Reshaping a minibinder for MraZ

The target is the transcriptional regulator MraZ from Defluviimonas.

Target sequence: MARRFRGSETFKVDAKGRVSIPAAFRRVIEASDPDWKEGLRPNIVIVYGPESQNWLDVFSMEAVFEMDEQIGMMQRGSPERLMNEELMYGQSFEAQIDDDGRLTIPQKYRDKIGLKGEAFFISAGDYFRIWTPEAYDAKAARRSAKLADQYPEDFDPRSLLPALPKG

Starting minibinder: SRPSARELMRRIMQNPYMANQLLDALVDDDEFAAMMRQLGLGDGDGDGEDLAELRRTFFALFAFYDAFQ

In silico complex, binder last:
Amino acid sequence: MARRFRGSETFKVDAKGRVSIPAAFRRVIEASDPDWKEGLRPNIVIVYGPESQNWLDVFSMEAVFEMDEQIGMMQRGSPERLMNEELMYGQSFEAQIDDDGRLTIPQKYRDKIGLKGEAFFISAGDYFRIWTPEAYDAKAARRSAKLADQYPEDFDPRSLLPALPKG
Amino acid sequence: SRPSARELMRRIMQNPYMANQLLDALVDDDEFAAMMRQLGLGDGDGDGEDLAELRRTFFALFAFYDAFQ
């Protein structure tokens, strides 16, 4: 499995759309790029996704290669494969971390996710996300509200574990 | 039963990126319905009750993961 990112951090975005990458995330990116060595800029893939996606997903090259293998194991033409191909190959772009450890986010994608003054970085395991702090809080609040609506306060989500498929 | 919803759910949960995309769609009724239709769940013209049950199941899975993060 690809190397894991750990933690979260907020950085200011400058007027040109440059933002620092958390130092621990940068180290994972560098270690996860087989073509990287000291003096070069490490590569990442950024998935900006469909119009409804108000965040950016950032993949190390190792995670991209794993995703390529996983997509390749899906049946050609299957719905799950087509969805992943659109996200990972159609709604994405390659980028590099600069010598100062910063990422330049193109204005098109800053505008798409509403990124202005602050960027919130948070791991999703073998990739990480870039949000505005406001969008992250709003999504978390909507998730909590949907959970409360679907399951009353006496609900223990572990009670549903045996009903899930195993395989 | 075509494709098996159980089998597709198992594949989704084994793929962290797909699992997270599904989690993001769960908070928006139109997005979830569109994703289920794209994946062939809910029989194409899926009735809202089938989608509601699918959403409850997936939401419970992600609520369990959030409780342990």
């Amino acid at each position: 499995m690809a190397r894991r990112f750990r933690g979260s951090e907020t950085f200011k975005v400058d007027a040109k759309g440059r933002v620092s990458i958390p130092a621990a995330f940068r180290r994972v990116i560098e270690a996860s790029d087989p073509d990287w060595k000291e003096g070069l800029r490490p590569n990442i893939v950024i998935v900006y996704g469909p119009e409804s996606q108000n965040w950016l997903d950032v993949f190390s090259m190792e995670a991209v290669f794993e995703m390529d293998e996983q997509i390749g194991m899906m049946q050609r033409g299957s719905p799950e494969r087509l969805m992943n191909e659109e996200l990972m190959y159609g709604q994405s772009f390659e980028a590099q971390i600069d010598d100062d450890g910063r990422l330049t986010i193109p204005q098109k994608y800053r505008d798409k996710i509403g990124l202005k003054g602050e960027a919130f970085f948070i791991s999703a395991g073998d990739y990480f996300r870039i949000w505005t702090p406001e969008a992250y809080d709003a999504k978390a609040a909507r998730r909590s509200a949907k959970l409360a609506d679907q399951y009353p306060e006496d609900f223990d989500p572990r009670s549903l574990l045996p009903a899930l498929p195993k395989g | 039963s075509r494709p098996s919803a159980r089998e597709l759910m198992r594949r989704i949960m084994q793929n962290p990126y797909m699992a997270n995309q599904l989690l993001d769609a769960l908070v928006d009724d139109d997005e979830f319905a569109a994703m289920m239709r794209q994946l062939g769940l809910g029989d194409g013209d899926g009735d809202g009750e089938d989608l509601a049950e699918l959403r409850r199941t997936f939401f419970a899975l992600f609520a369990f993961y959030d409780a342990f993060q």

All structures and outcomes here are computed rather than measured, so every statement about binding is a prediction.

Round 1 makes two replacements in the binder: L to F at position 39 and T to V at position 57. L39, in the third helix, rests against the target's E80, while T57, in the fourth, grazes its Y151. The variant ranks worse, and the starting design remains the template, the best design so far. With no reliable placement on the target, neither the bulkier ring nor the lost hydroxyl can be singled out.

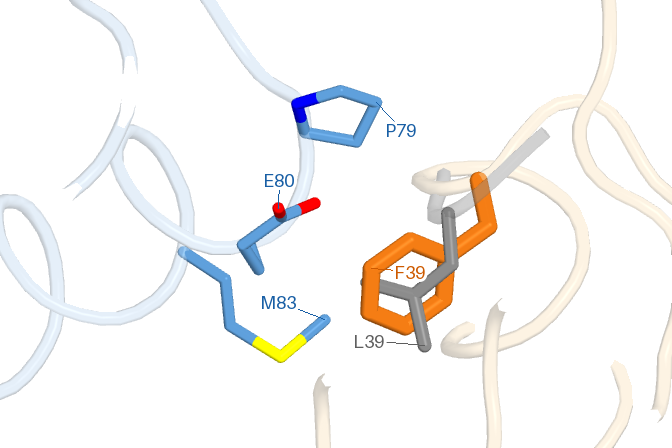
L to F at position 39 near the target's P79, E80 and M83, with the old side chain gray, the new one orange and target residues blue. In every panel, a dashed line is a polar contact in that particular model; the description keeps to bonds found in a majority of the models.

Round 2 tries M to K at position 9, N to Q at 20, T to G at 57 and A to P at 60. On the target, M9 touches P165, N20 hydrogen-bonds to Y127, T57 grazes Y151, and A60 meets Y151 and L160. The set ranks better and becomes the template. K9 and G57 make no lasting contact, the longer Q20 reaches the target's R129, and P60 keeps L160. Binder L39 also gains the target's M83. The credit cannot be divided from this round alone.

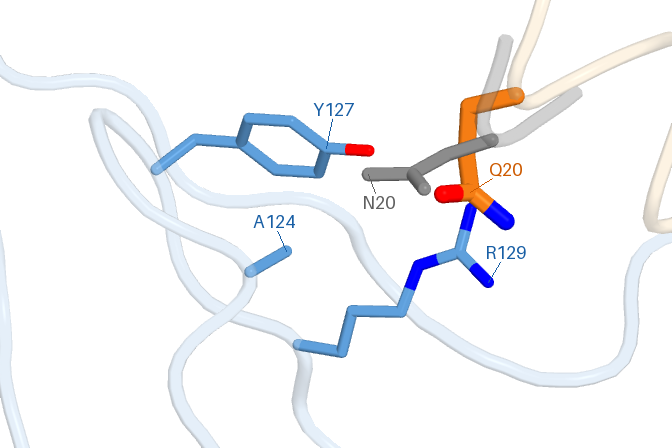
N to Q at position 20, with the target's A124, Y127 and R129.

Round 3 brings N to Q at position 15, F to I at 59, P to I at 60 and F to W at 64. Loop residue N15 touches the target's M74. In the fourth helix, F59 lies against the target's K146, Q150 and Y151, P60 against L160, and F64 against L161. The combination is computed to be unfavorable. Q15 now hydrogen-bonds to the target's Q70 and touches N84, I59 loses K146, I60 adds Y151, and W64 adds P157. These contacts do not explain the decline.

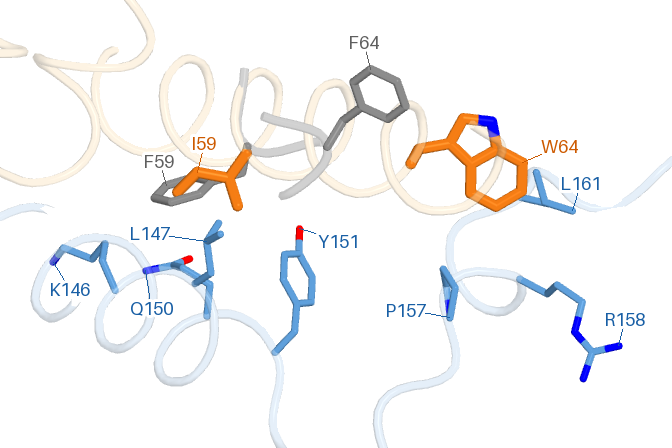
F to I at position 59 and F to W at 64, among the target's K146, L147, Q150, Y151, P157, R158 and L161.

In round 4 the replacements are Y to R at position 17, A to S at 25, M to F at 35 and F to D at 59. Y17, in the second helix, hydrogen-bonds to the target's D57 and nestles among its F59, M67, L87, M88 and Y127. A25 has no regular partner, M35 touches the target's M83, and binder F59 meets K146, Q150 and Y151. This variant ranks far worse and has no trustworthy pose. Putting a charge in the largely oily pocket around position 17 is a plausible cause, though not an isolated one.

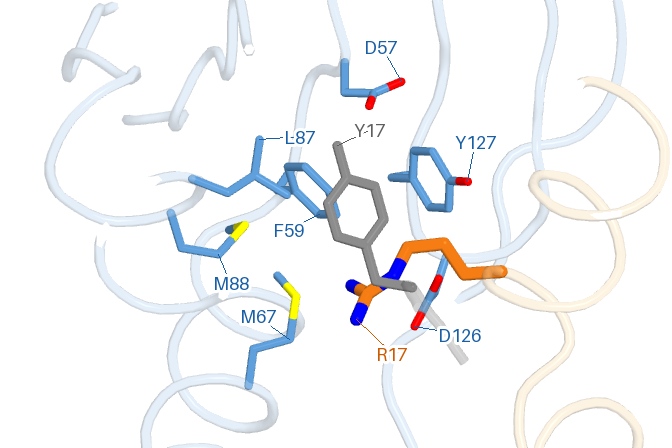
Y to R at position 17, with the target's D57, F59, M67, L87, M88, D126 and Y127.

Round 5 combines N to S at position 15, Y to L at 17, V to I at 27 and Y to I at 65. N15 touches the target's M74, Y17 occupies its pocket, V27 lies along the target's K139, R142 and R143, and Y65 makes no consistent contact. The result is computed to be strongly unfavorable, with no dependable pose. Leucine is oily but lacks tyrosine's reach and hydroxyl, which may matter here.

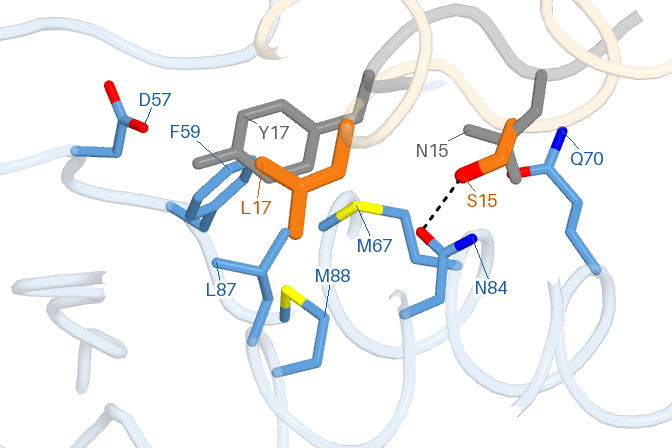
Y to L at position 17 and N to S at 15, near the target's D57, F59, M67, Q70, N84, L87 and M88.

Round 6 changes R to E at position 11 and D to Q at 66. R11, in the first helix, forms a salt bridge with the target's E80. D66, in the fourth, forms one with the target's R143 and touches L147. The pair ranks far worse, and its placement is uncertain. Probably the charges matter: E11 would repel E80, and neutral Q66 cannot form a salt bridge.

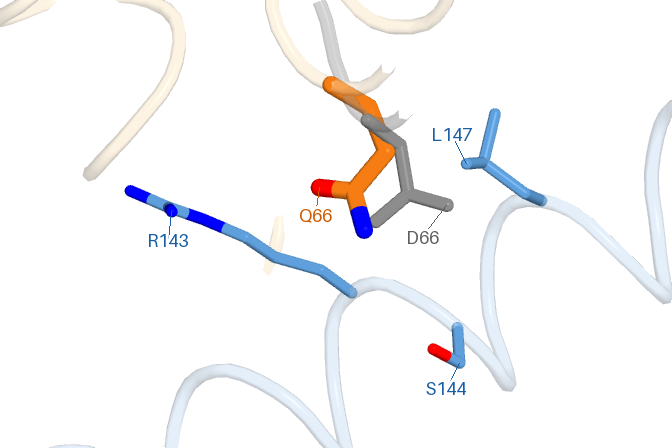
D to Q at position 66, with the target's R143, S144 and L147.

Round 7 is a single replacement, F to L at position 62, where the fourth helix meets the target's R143 and L147. It ranks better and is carried into the template. L62 keeps both partners, so the gain may come from fit, with a smaller hydrophobic side chain settling more easily against the target's helix.

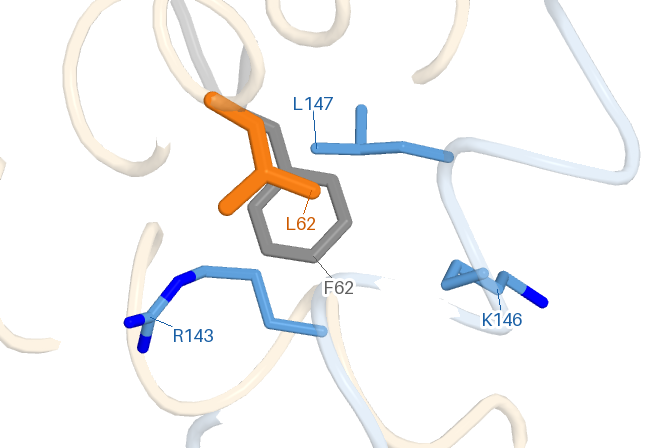
F to L at position 62, beside the target's R143, K146 and L147.

Round 8 changes D to F at both positions 24 and 66. D24, in the second helix, forms a salt bridge with the target's R129, touches W55 and makes a backbone hydrogen bond with K139. D66 pairs with the target's R143 and touches L147. The change is computed to be highly unfavorable, and no convincing pose emerges. Both arginines would trade an acidic partner for a bulky neutral ring, a likely reason.

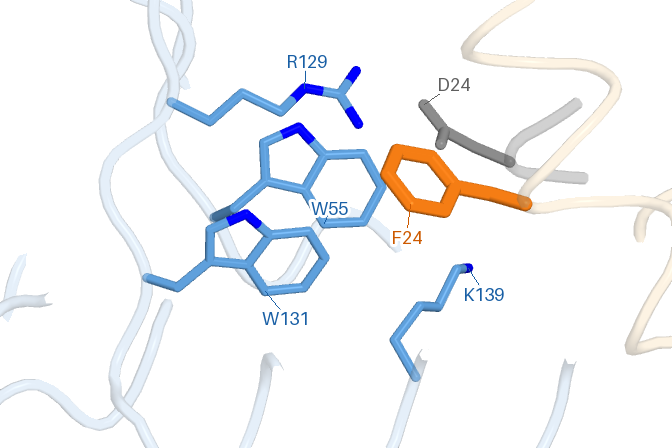
D to F at position 24, laid onto the template's pose, with the target's W55, R129, W131 and K139.

Round 9 tries M to D at position 13 and A to Y at 67. M13 only brushes the target's P165, and A67 sits against its P157. The variant ranks worse. D13 has no lasting partner, while Y67 keeps P157 and adds the target's R158. That added contact offers no clear explanation for the drop.

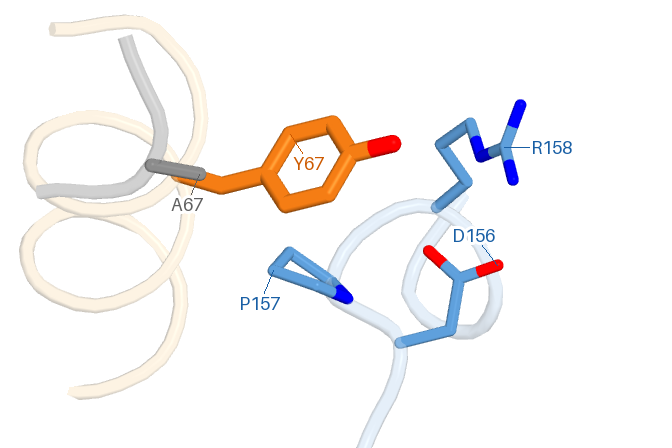
A to Y at position 67, near the target's D156, P157 and R158.

Round 10 replaces F with Y at position 68, near the binder's end, where the ring skims the target's R158. The ranking is about the same, and the template stays. Y68 skims R158 too, so its hydroxyl seems to find little to do.

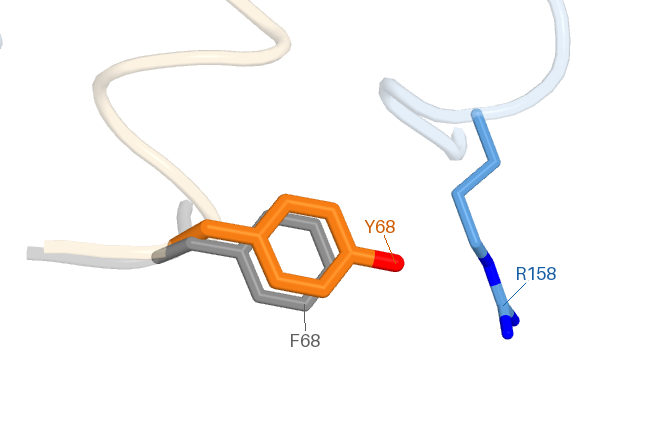
F to Y at position 68, with the target's R158.

Round 11 makes four replacements: R to K at position 11, Y to W at 17, Q to M at 20 and L to F at 61. On the target, R11 pairs with E80, Y17 fills its pocket and bonds to D57, Q20 touches R129, and L61 brushes L164. Together they rank worse. K11 preserves the salt bridge, and F61 reaches the target's L164 and P165. W17 keeps the hydrophobic neighbors but loses D57, M20 only grazes Y127 and R129, and binder Q21 loses the target's M83. The missing hydrogen bond is a reasonable suspect, consistent with both earlier replacements of Y17.

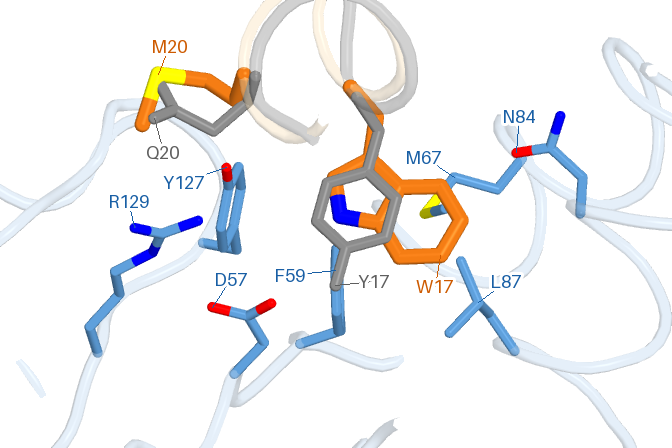
Y to W at position 17 and Q to M at 20, with the target's D57, F59, M67, N84, L87, Y127 and R129.

Round 12 changes F to L at position 59 and F to I at 64. Binder F59 touches the target's K146, Q150 and Y151, and F64 touches its L161 and L164. This pair is computed to be favorable, and both enter the template. L59 retains only Q150, while I64 lies against L160 and L161. Smaller side chains may let the fourth helix seat more comfortably, though neither is tested alone.

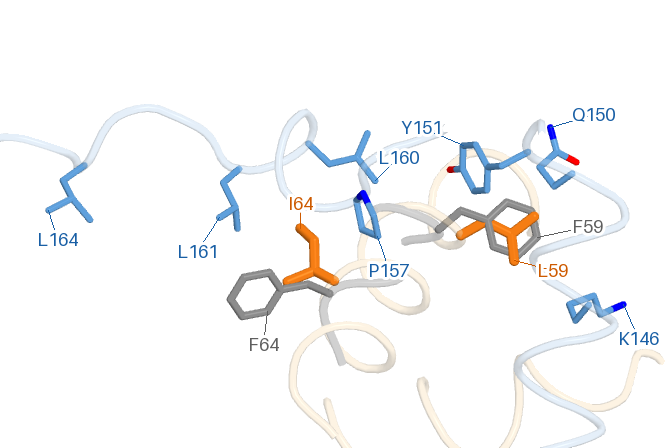
F to L at position 59 and F to I at 64, with the target's K146, Q150, Y151, P157, L160, L161 and L164.

Round 13 changes L to R at position 39, which rests on the target's P79, E80 and M83. The variant ranks far worse and cannot be placed reliably. Although E80 could pair with an arginine, the proline and methionine beside it probably call for a compact nonpolar partner.

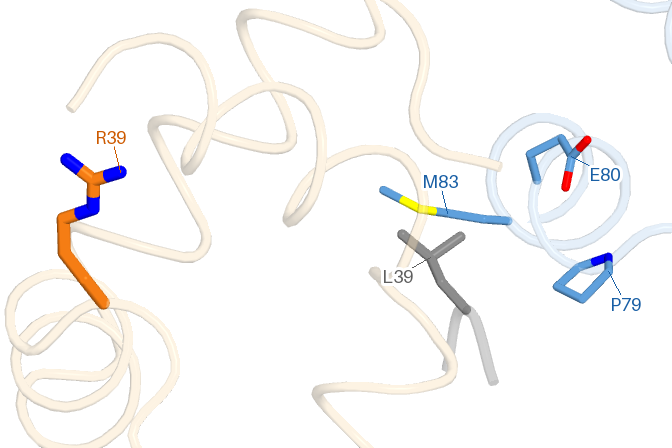
L to R at position 39, laid onto the template's pose, with the target's P79, E80 and M83.

Round 14 changes L back to F at position 62, against the target's R143 and L147. The reversal is computed to be strongly unfavorable. F62 keeps both partners and adds K146, but neighboring binder residue A63 loses the target's L147. The ring may hold the two helices apart, which would agree with round 7.

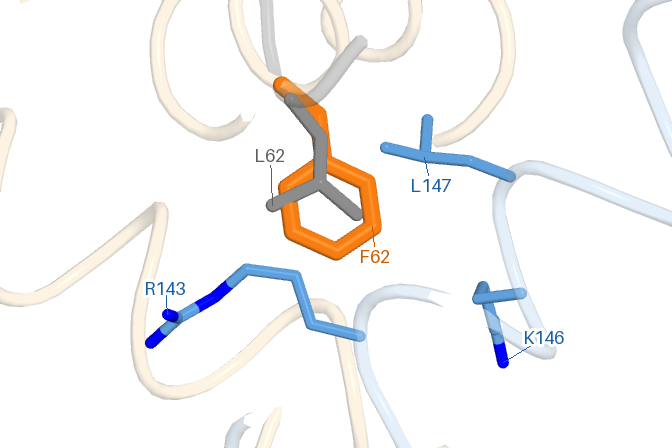
L to F at position 62, beside the target's R143, K146 and L147.

Round 15 tries L to A at position 41, in a loop, and L to E at 61, in the fourth helix. Neither leucine contacts the target consistently in this template. The ranking hardly moves, and the template is kept. Both new residues also stay clear of the target, which probably explains the tolerance.

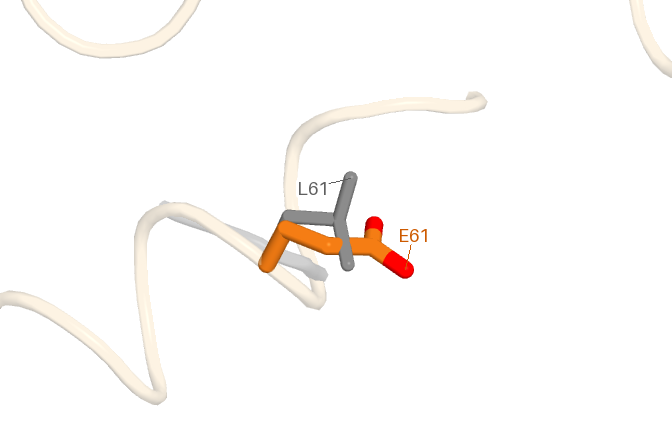
L to E at position 61, with no target residue close enough to draw.

Round 16 brings D to E at position 24, L to V at 26, I to Y at 64 and A to P at 67. On the target, D24 engages W55, R129 and K139, L26 grazes K146, I64 meets L160 and L161, and A67 meets P157. The set ranks far worse, leaving no credible pose. The longer acid might misalign a salt bridge, tyrosine might crowd the leucines, or proline might disrupt the helix's end.

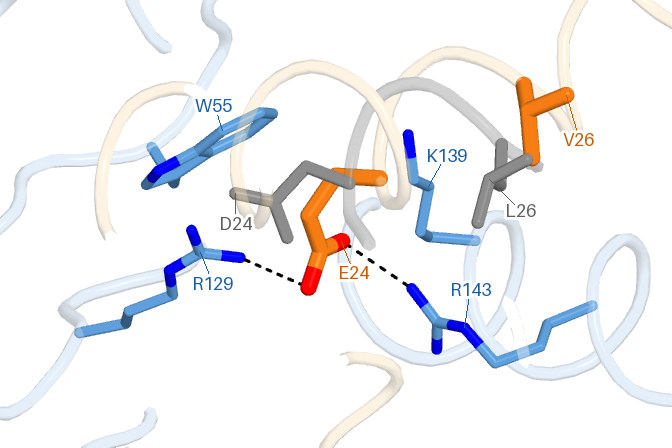
D to E at position 24 and L to V at 26, with the target's W55, R129, K139 and R143.

Round 17 pairs L to F at position 39 with P to E at 60. L39 touches the target's P79, E80 and M83, and P60 touches its L160. The outcome is computed to be unfavorable. Both new residues keep those partners, but contacts shift elsewhere. Binder N15 and M18 gain the target's M74 and M83, and V27 gains a backbone hydrogen bond with R142. Meanwhile, binder Q20 loses R129, and Q38 loses M83 and its hydrogen bond to E86. The larger F39 may displace nearby Q38, or a charge may suit L160 poorly.

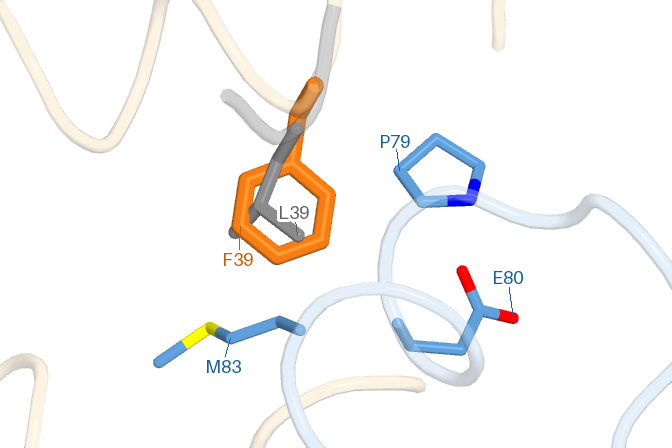
L to F at position 39, with the target's P79, E80 and M83.

Round 18 changes P back to A at position 60, opposite the target's L160. It ranks worse, so proline stays. A60 only brushes the target's Y151 and L160. Binder N15, A63 and F68 gain the target's M74, Y151 and R158, respectively, while Y65 loses R143. Proline's compact, rigid ring may set the helix against L160 in a way that alanine, isoleucine and glutamate do not.

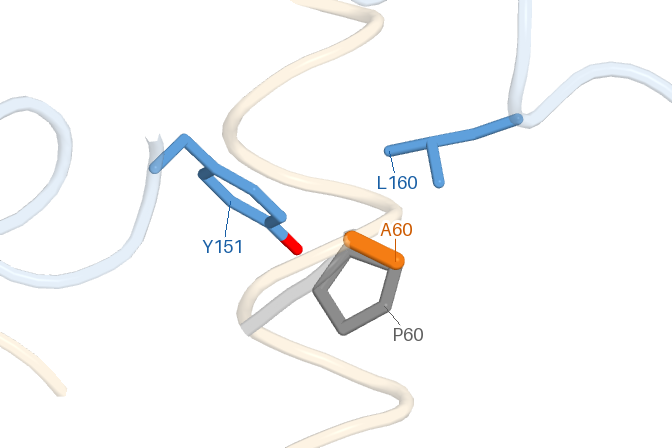
P to A at position 60, with the target's Y151 and L160.

The best design overall is the template from round 12, which carries the replacements from rounds 2, 7 and 12. It ranks far better than the start, and its interface is predicted with confidence.

Final sequence: SRPSARELKRRIMQNPYMAQQLLDALVDDDEFAAMMRQLGLGDGDGDGEDLAELRRGFLPLLAIYDAFQ

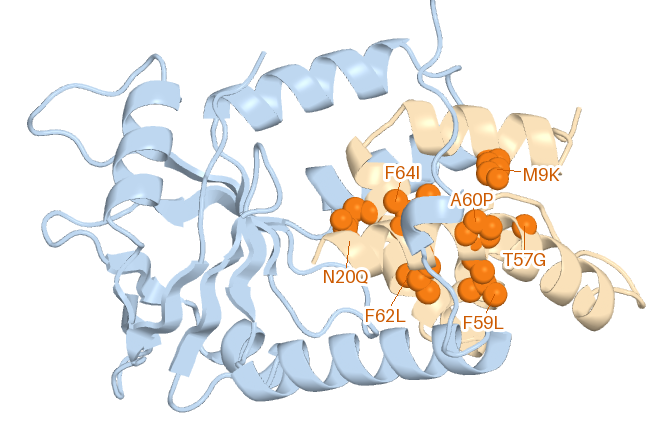
The final complex, with the target pale blue, the binder pale orange and side chains that differ from the start as orange spheres.

For this target, the predictions favor tyrosine at binder position 17, offering a ring to a hydrophobic pocket and a hydroxyl to the target's D57. They also favor complementary charges, with binder R11 facing the target's E80, D24 facing R129, and D66 facing R143. These positions were only changed alongside others, so their individual importance is inferred. Binder D28 and D29 add modeled salt bridges to the target's R142 and K146, but go untested.

Elsewhere, the predictions favor modest nonpolar side chains on the binder: leucine at 39 against the target's P79 and M83, proline at 60 against L160, and leucine at 62 against R143 and L147. Each is supported by a single replacement, while leucine at 59 and isoleucine at 64 are supported as a pair. The choices to avoid are arginine at 39, phenylalanine at 62 and, more tentatively, giving up Y17 or the salt bridges. Extra bulk along the fourth helix can add contacts without improving predicted binding.